The target is a bacterial acyl carrier protein.

Target sequence: MVFEKVVKIIAEQLGVEDIASIKKETSLINDLEADSLDAVEIIMAIEDEFDVEIPDDEAEHFKNIGDIVTFVEKNL

Starting antibody Fv, numbered sequentially along each chain: VH: EVQLVESGGGLVQPKGSLKLSCAASGFKFKHKMMNWVRQAPGKGLEWVARINYKSKNYVTYYADSVKDRFTISRDDSQSMLYLQMNNLKTEDTAMYYCVRGISGYWGQGTSVTVSS VL: DIQMTQSPASLSASVGETVTITCRASGNIRSRLAWFQQKQGKSPQLLVYNAKKLEDGVPSRFSGSGSGTQYSLKINSLQPEDFGSYYCQHLPLGPSTFGGGTKLEIK

Modelled complex:
Amino acid sequence: MVFEKVVKIIAEQLGVEDIASIKKETSLINDLEADSLDAVEIIMAIEDEFDVEIPDDEAEHFKNIGDIVTFVEKNL
Amino acid sequence: EVQLVESGGGLVQPKGSLKLSCAASGFKFKHKMMNWVRQAPGKGLEWVARINYKSKNYVTYYADSVKDRFTISRDDSQSMLYLQMNNLKTEDTAMYYCVRGISGYWGQGTSVTVSS
Amino acid sequence: DIQMTQSPASLSASVGETVTITCRASGNIRSRLAWFQQKQGKSPQLLVYNAKKLEDGVPSRFSGSGSGTQYSLKINSLQPEDFGSYYCQHLPLGPSTFGGGTKLEIK
């Protein structure tokens, strides 16, 4: 499913060991301490996984992982 | 702090071979795609090769100018990136940079001179 | 493969001036473009990513703009430390390309 795949990508890119701790409410920057380049690379990896385009204007408004998942599901 | 330290450069004759190394530290190397970028003296930057990470099956990409002569590889257990350069040409003379990911982090470079 | 055409190749300007450097892509690159500054004898340093996002620590007098195939880096109120070479780079997941570079010199 989209959520599980998104979480796997994020966990791999950031080296998060406790995958179960990542929730829809989790923030890349605030909760997982990703820097801006990590976030860009994560978005690029998600675009690749799902063959979707995530415009930068949309990505700027994502507050948490749930927002990412919702966008991906809507544009599959 | 992210550190990328290249080594293995030197003087080599045309048609020779050389293997470059990049020692990485300060980040989770095994989860990042890695690149080599080069710069000939007085010239611009040229992307050379990229290698992806394990979950992407270590897929590689090469610039046309080095395809079939250069091989990028990595050792995740040692946090090392490599560039095997075969059948070297004078046009390969350059500073070679190790670059992490989408090019936010660069090493200091190692110099390769291919000359008769 | 995407080709990046960067212009001008060289540019002379005075401290306090505003300059603009452009990169044109041979196809739509969806803002997957970065700008770099390189001082003589040093490694390149990232200035802008995703066409318009400023890297942490980069002065706000730098700005990126553009979309599709046309992109620009603008430097307002040039400072002495801004002279050097500038490059754009297309950053896809596959093969990447740099623009030819722009050497910015003091007038």
């Amino acid at each position: 499913m989209v959520f599980e795949k998104v979480v796997k990508i994020i966990a791999e890119q950031l080296g998060v060991e406790d995958i179960a701790s990542i929730k829809k409410e989790t923030s890349l920057i605030n909760d997982l301490e990703a820097d801006s380049l990590d976030a860009v690379e994560i978005i690029m990896a998600i675009e690749d996984e799902f063959d979707v385009e995530i415009p930068d204007d949309e990505a700027e408004h994502f507050k948490n992982i749930g927002d990412i998942v919702t966008f991906v599901e809507k544009n599959l | 702090e992210v550190q990328l330290v290249e080594s293995g450069g030197g003087l080599v004759q045309p048609k020779g071979s050389l293997k470059l190394s990049c020692a990485a530290s300060g980040f989770k190397f095994k989860h990042k795609m890695m690149n080599w970028v080069r710069q000939a003296p007085g010239k611009g930057l040229e992307w050379v090769a990229r290698i992806n990470y394990k979950s992407k099956n270590y897929v590689t990409y090469y610039a046309d100018s080095v395809k079939d002569r250069f091989t990028i590889s990595r050792d995740d257990s040692q946090s090392m990136l490599y560039l095997q350069m075969n059948n070297l040409k004078t046009e390969d003379t350059a500073m070679y940079y190790c670059v992490r990911g989408i090019s936010g982090y660069w090493g200091q470079g190692t110099s390769v001179t291919v000359s008769s | 493969d995407i080709q990046m055409t960067q212009s001008p190749a060289s540019l002379s300007a005075s401290v306090g001036e505003t300059v603009t450097i452009t990169c044109r892509a041979s196809g739509n690159i969806r803002s997957r473009l970065a700008w770099f500054q390189q001082k003589q004898g040093k490694s390149p340093q990232l200035l802008v990513y995703n066409a318009k996002k400023l890297e942490d620590g980069v002065p706000s007098r730098f700005s990126g703009s553009g979309s599709g195939t046309q992109y620009s880096l603008k430097i307002n109120s040039l400072q002495p430390e801004d002279f050097g070479s500038y490059y754009c780079q297309h950053l896809p997941l596959g093969p990447s390309t740099f623009g030819g570079g722009t050497k910015l010199e003091i007038k």

Every structure and outcome here comes from computational prediction rather than laboratory measurement.

## Candidate 1

Against the target, the light-chain R32H/L93V variant is predicted to perform worse than the reference, which is the best design so far and here the starting Fv. In CDR-L1, Arg32 forms a salt bridge with target Glu47, whereas the largely neutral histidine offers only a hydrogen bond. In CDR-L3, Leu93 rests against target Met44 and Asp48, while the shorter valine reaches only Asp48. Either loss could be responsible, and neither swap is kept.

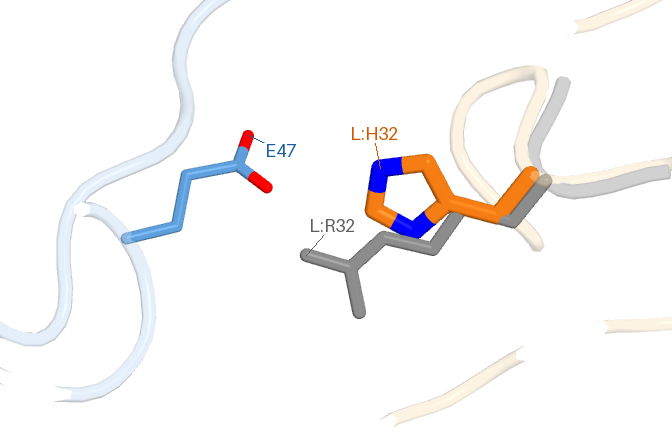
Light-chain R32H beside target Glu47, with the old side chain gray, the new one orange and target residues blue. Throughout, dashed lines are the polar contacts of just the one model drawn; a bond that most other predictions lack is treated as absent in the text.

## Candidate 2

Introduced into the reference, heavy-chain G104K produces no net change in predicted binding. Gly104 of CDR-H3 only grazes target Leu37, and lysine packs against it, but neighboring heavy-chain Tyr105 loses its hydrogen bond to target Asp35. The two effects may cancel. The reference stands.

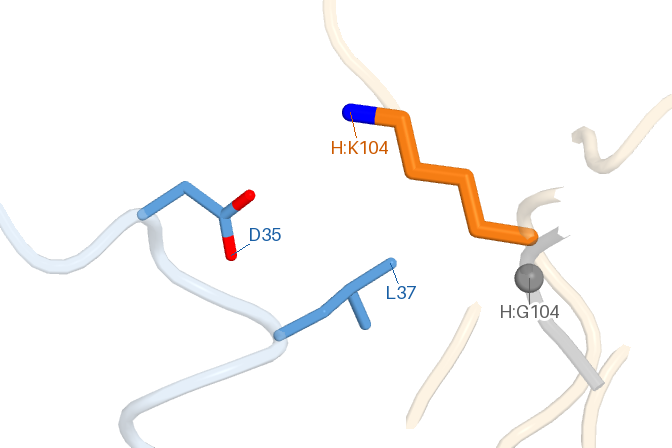
Heavy-chain G104K with target Asp35 and Leu37.

## Candidate 3

If heavy-chain I102L/G104K is made, the antibody is expected to bind better. Ile102 of CDR-H3 lies against target Leu37, Val40, Glu41 and Met44, a largely hydrophobic helical surface, and its backbone hydrogen-bonds to Glu41. Leucine retains only the packing on the first three, while Lys104 again meets Leu37. Elsewhere, heavy-chain His31 gains contact with target Gly15, and heavy-chain Lys56 loses its salt bridge to target Asp48.

These contacts do not explain the gain. Since G104K alone makes no difference, Leu102 probably matters, by itself or together with the lysine. Both swaps enter the reference.

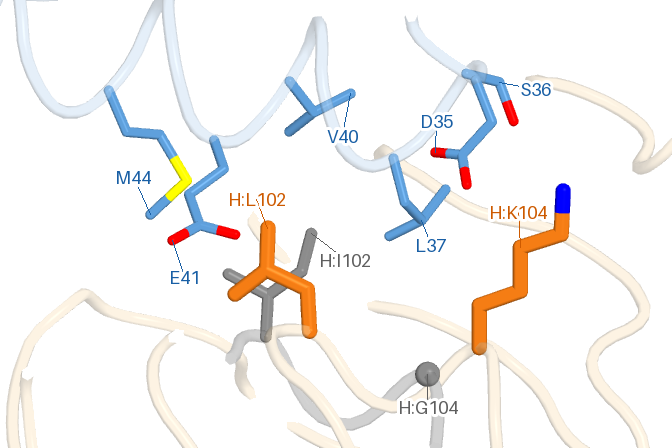
Heavy-chain I102L/G104K with target Asp35, Ser36, Leu37, Val40, Glu41 and Met44.

## Candidate 4

The light-chain K53H variant outperforms the reference in the prediction. Lys53 of CDR-L2 forms a salt bridge with target Glu60. Histidine gives this up, but packs against target Asp56 and Glu60 and hydrogen-bonds to Asp56. Meanwhile, light-chain Lys52 gains salt bridges to target Asp57 and Glu60. The loop thus appears to engage this acidic helix more fully, with the neighbor supplying the charge. His53 is carried forward.

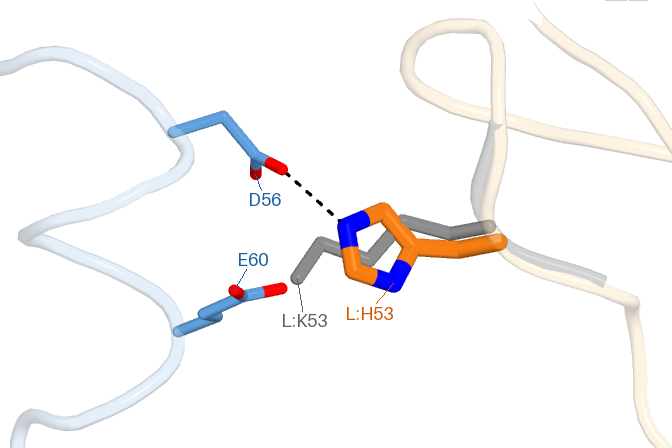
Light-chain K53H with target Asp56 and Glu60.

## Candidate 5

Placed in the reference, light-chain Y49L produces a large loss in predicted binding. Tyr49, a framework residue bordering CDR-L2, covers target Ser36, Leu37 and Val40. Leucine keeps the two hydrophobic partners but misses Ser36. The heavy chain also shifts, gaining salt bridges to target Glu41 and Asp48 while losing its Arg100 and Tyr105 links to target Asp35. Hydrophobicity alone seems a poor substitute for the broad phenolic ring, and tyrosine stays.

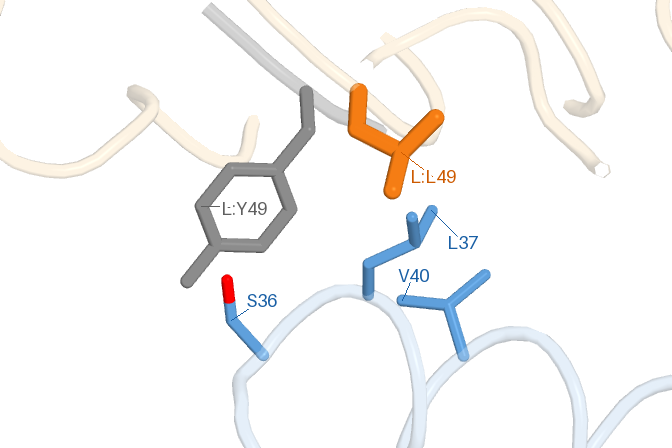
Light-chain Y49L with target Ser36, Leu37 and Val40.

## Candidate 6

With light-chain Y49I/N50D, the antibody is expected to bind far worse. Isoleucine, like leucine, contacts target Leu37 and Val40 but not Ser36. In CDR-L2, Asn50 hydrogen-bonds to target Asp56; aspartate still packs on Val40 but replaces that bond with two negative charges in close proximity. Both changes are plausibly harmful, though their shares cannot be separated. Neither is kept.

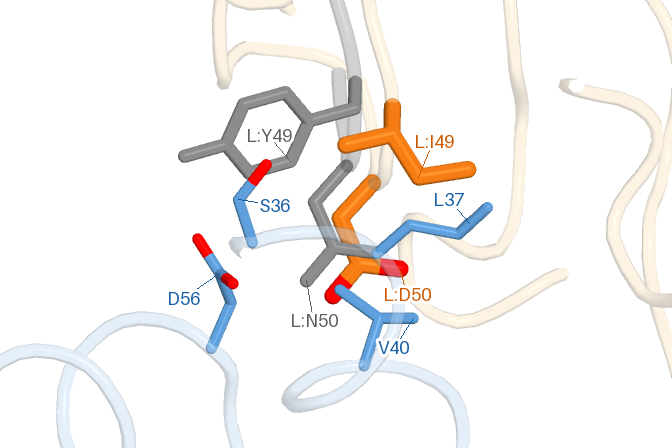
Light-chain Y49I/N50D with target Ser36, Leu37, Val40 and Asp56.

## Candidate 7

Against the target, the heavy-chain Y53L/S103G variant is predicted to do better than the reference. In CDR-H2, a hydrogen bond from Tyr53 to target Gln13 gives way to leucine packing on target Glu12. Position 103 of CDR-H3 makes no lasting contact as either serine or glycine.

Elsewhere, heavy-chain Leu102 reaches target Met44, heavy-chain Lys56 recovers target Asp48, and light-chain Tyr49 hydrogen-bonds to target Ser36, while some contacts around target Glu12 to Gly15 disappear. The antibody may be settling more closely onto the hydrophobic surface, although either swap could cause this. The pair joins the reference.

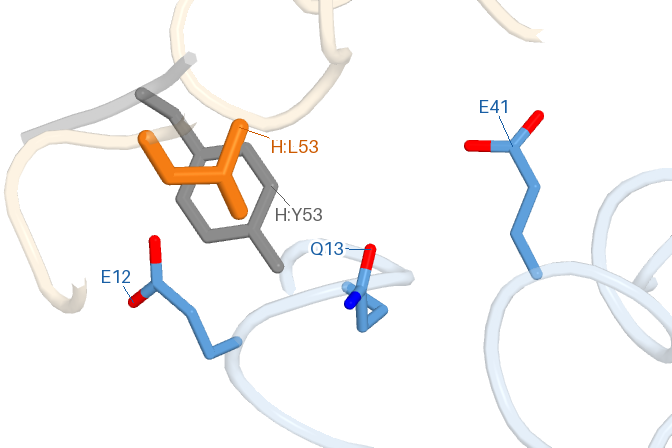
Heavy-chain Y53L with target Glu12, Gln13 and Glu41.

## Candidate 8

Introduced into the reference, the heavy-chain reversal L102I lowers predicted binding. Isoleucine keeps target Leu37, Val40 and Glu41 and restores the backbone hydrogen bond to Glu41, but loses Met44. Light-chain Arg32 also gains a hydrogen bond to the backbone of target Ile54. The two isomers differ in where they branch, so shape appears to count for more here than the added bonds. Leucine remains.

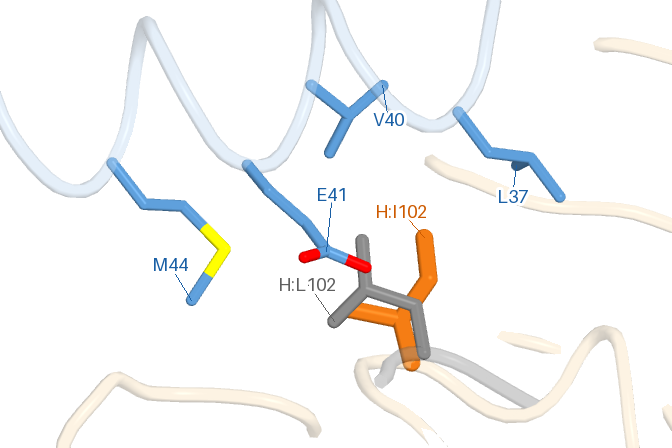
Heavy-chain L102I with target Leu37, Val40, Glu41 and Met44.

## Candidate 9

If heavy-chain G101R and light-chain L91Y are made together, the antibody is expected to bind worse. Both turn a glancing contact into packing: Arg101 of CDR-H3 against target Glu41, without a salt bridge, and Tyr91 of CDR-L3 against target Met44. Heavy-chain Leu102, however, loses Met44, suggesting that the added bulk displaces an existing contact. The reference is unchanged.

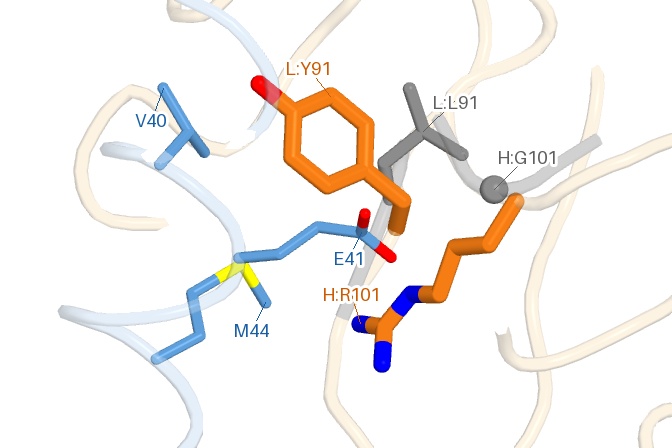
Heavy-chain G101R and light-chain L91Y with target Val40, Glu41 and Met44.

## Candidate 10

The variant combining heavy-chain G101N with light-chain L93F performs far worse than the reference in the prediction. Asn101 packs on target Glu41, and Phe93 adds target Ala45 to the Met44 and Asp48 contacts of leucine. A few polar contacts appear elsewhere, while light-chain Tyr49 loses its hydrogen bond to target Ser36. The contacts do not readily account for so large a drop; crowding or lost glycine flexibility may contribute. Both swaps are dropped.

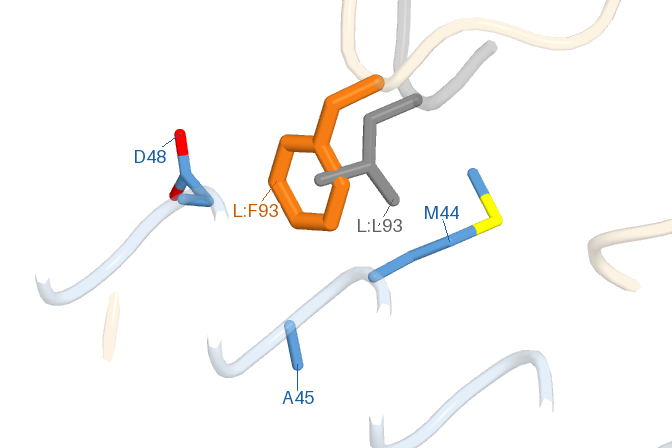
Light-chain L93F with target Met44, Ala45 and Asp48.

## Candidate 11

Made in the reference, heavy-chain L53Q produces a loss in predicted binding. Glutamine abandons the packing on target Glu12 and hydrogen-bonds to target Gln13, as tyrosine does at this position. A new salt bridge from heavy-chain Arg100 to target Asp35 does not compensate. Nonpolar contact with Glu12 seems more valuable than a bond to Gln13, for which water can compete. Leu53 stays.

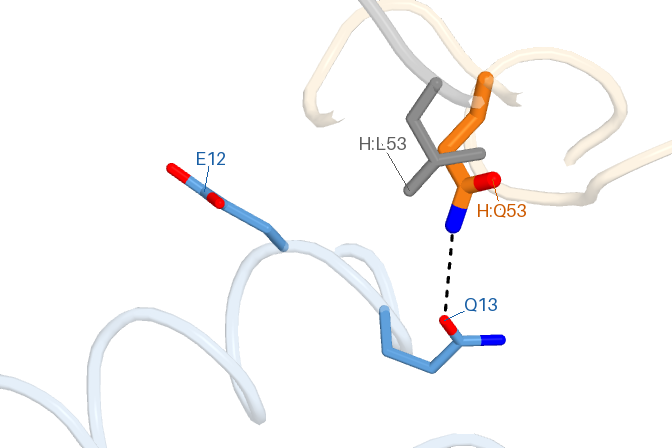
Heavy-chain L53Q with target Glu12 and Gln13.

## Candidate 12

With heavy-chain K28L and light-chain P92E, the antibody is expected to bind about equally well. Lys28 of CDR-H1 hydrogen-bonds to the backbone of target Gly15, whereas leucine merely brushes Leu14 and Gly15. Position 92 of CDR-L3 hardly meets target Met44 either way. In the heavy chain, Arg100 gains salt bridges to target Asp35 and Asp38, while Lys56 and Lys104 lose theirs and Leu102 leaves Met44. These exchanges may balance out, and the reference is retained.

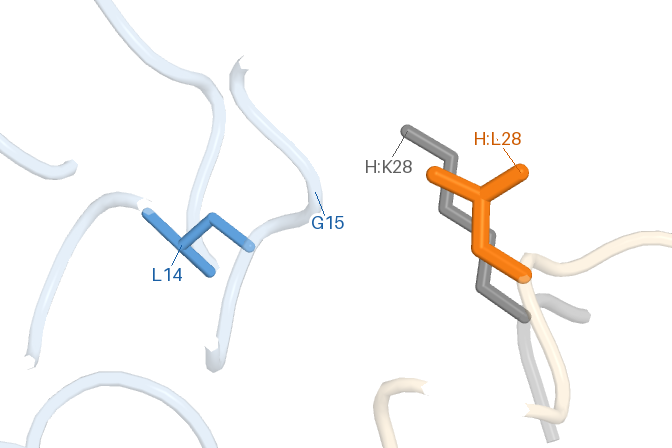
Heavy-chain K28L with target Leu14 and Gly15.

## Candidate 13

Against the target, the heavy-chain L102G variant is predicted to fall far below the reference. Without a side chain, the position loses its packing on target Leu37, Val40, Glu41 and Met44 and makes only a backbone hydrogen bond to Glu41. Heavy-chain Arg100 picks up target Asp35, but polar contacts apparently cannot replace this hydrophobic anchor. Leucine is kept.

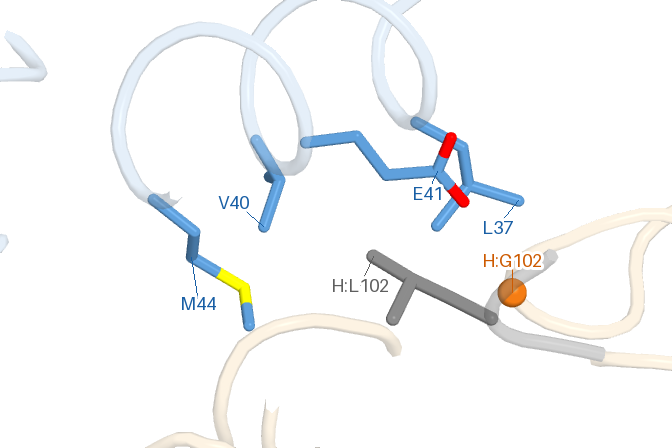
Heavy-chain L102G with target Leu37, Val40, Glu41 and Met44.

## Candidate 14

Introduced into the reference, heavy-chain K32T weakens predicted binding. Lys32 of CDR-H1 forms a salt bridge with target Asp38, while the short, uncharged threonine makes no persistent contact. No other contact changes, so the lost charge pair is the likely cause. Lysine stays.

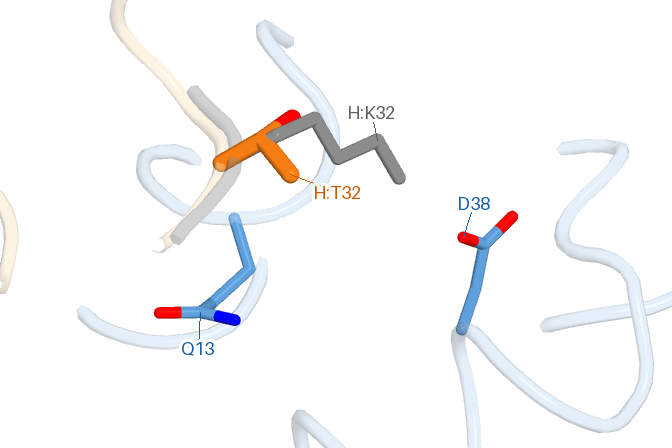
Heavy-chain K32T with target Gln13 and Asp38.

## Candidate 15

If light-chain R30L/Y49N is made, the antibody is expected to bind far worse. Arg30 of CDR-L1 forms salt bridges with target Glu47 and Glu53; leucine preserves only packing on Glu53. Asn49 holds on to target Leu37 but loses Val40 and Ser36, including the hydrogen bond. Salt bridges to target Asp35 and Asp57 also vanish, though one to Glu41 appears. Candidate 5 suggests that removing the tyrosine could suffice for such a drop, so the cost of R30L is uncertain. Neither swap is adopted.

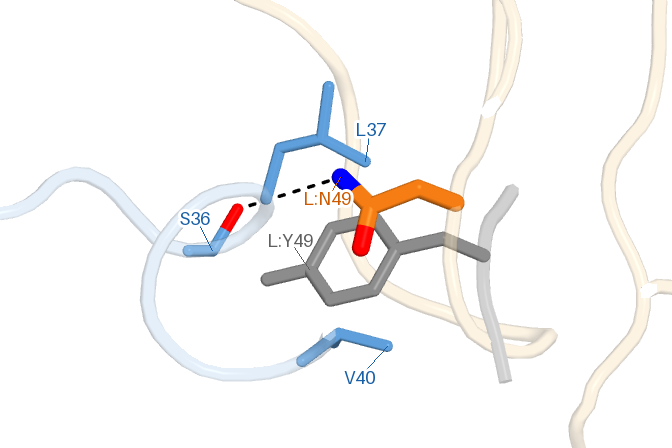
Light-chain Y49N with target Ser36, Leu37 and Val40.

## The final design

The best design overall is candidate 7, which carries heavy-chain Y53L/I102L/S103G/G104K and light-chain K53H. It is predicted to bind far better than the starting Fv, and its interface is modelled with confidence.

Final sequence: VH: EVQLVESGGGLVQPKGSLKLSCAASGFKFKHKMMNWVRQAPGKGLEWVARINLKSKNYVTYYADSVKDRFTISRDDSQSMLYLQMNNLKTEDTAMYYCVRGLGKYWGQGTSVTVSS VL: DIQMTQSPASLSASVGETVTITCRASGNIRSRLAWFQQKQGKSPQLLVYNAKHLEDGVPSRFSGSGSGTQYSLKINSLQPEDFGSYYCQHLPLGPSTFGGGTKLEIK

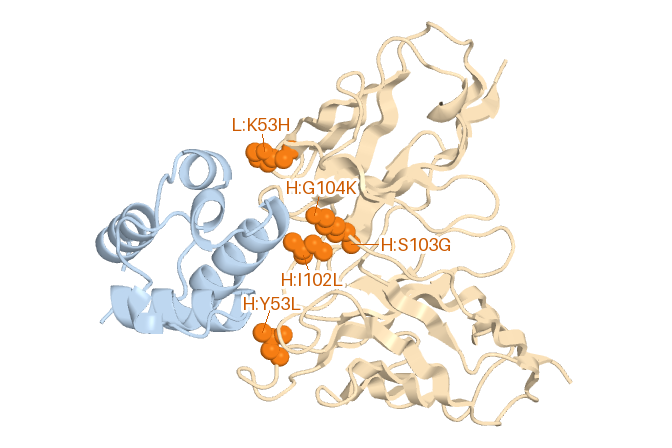
The whole final complex, with the target pale blue, the antibody pale orange and side chains that differ from the start as orange spheres.

## What the target wants

The predictions favor well-fitted cover for the helical surface formed by target Ser36, Leu37, Val40 and Met44. Heavy-chain position 102 does best with leucine, ahead of isoleucine and far ahead of glycine. Light-chain position 49 favors tyrosine, whose ring packs on this surface while its hydroxyl can reach Ser36. At heavy-chain position 53, leucine against target Glu12 is preferred to glutamine bonding with Gln13.

Around this core, the acidic surface favors positive charges and hydrogen-bond donors. Single swaps support heavy-chain Lys32 opposite target Asp38, and light-chain His53 opposite Asp56, with light-chain Lys52 pairing with Asp57 and Glu60. The case for light-chain Arg30 and Arg32 near target Glu47, and for light-chain Asn50 and Leu93, rests on combined swaps and is less certain.

The predictions argue against shrinking the two anchors, heavy-chain Leu102 and light-chain Tyr49. More tentatively, they discourage a negative charge beside target Asp56 and extra bulk at heavy-chain position 101 or light-chain positions 91 and 93, where additional contacts accompany poorer predicted binding.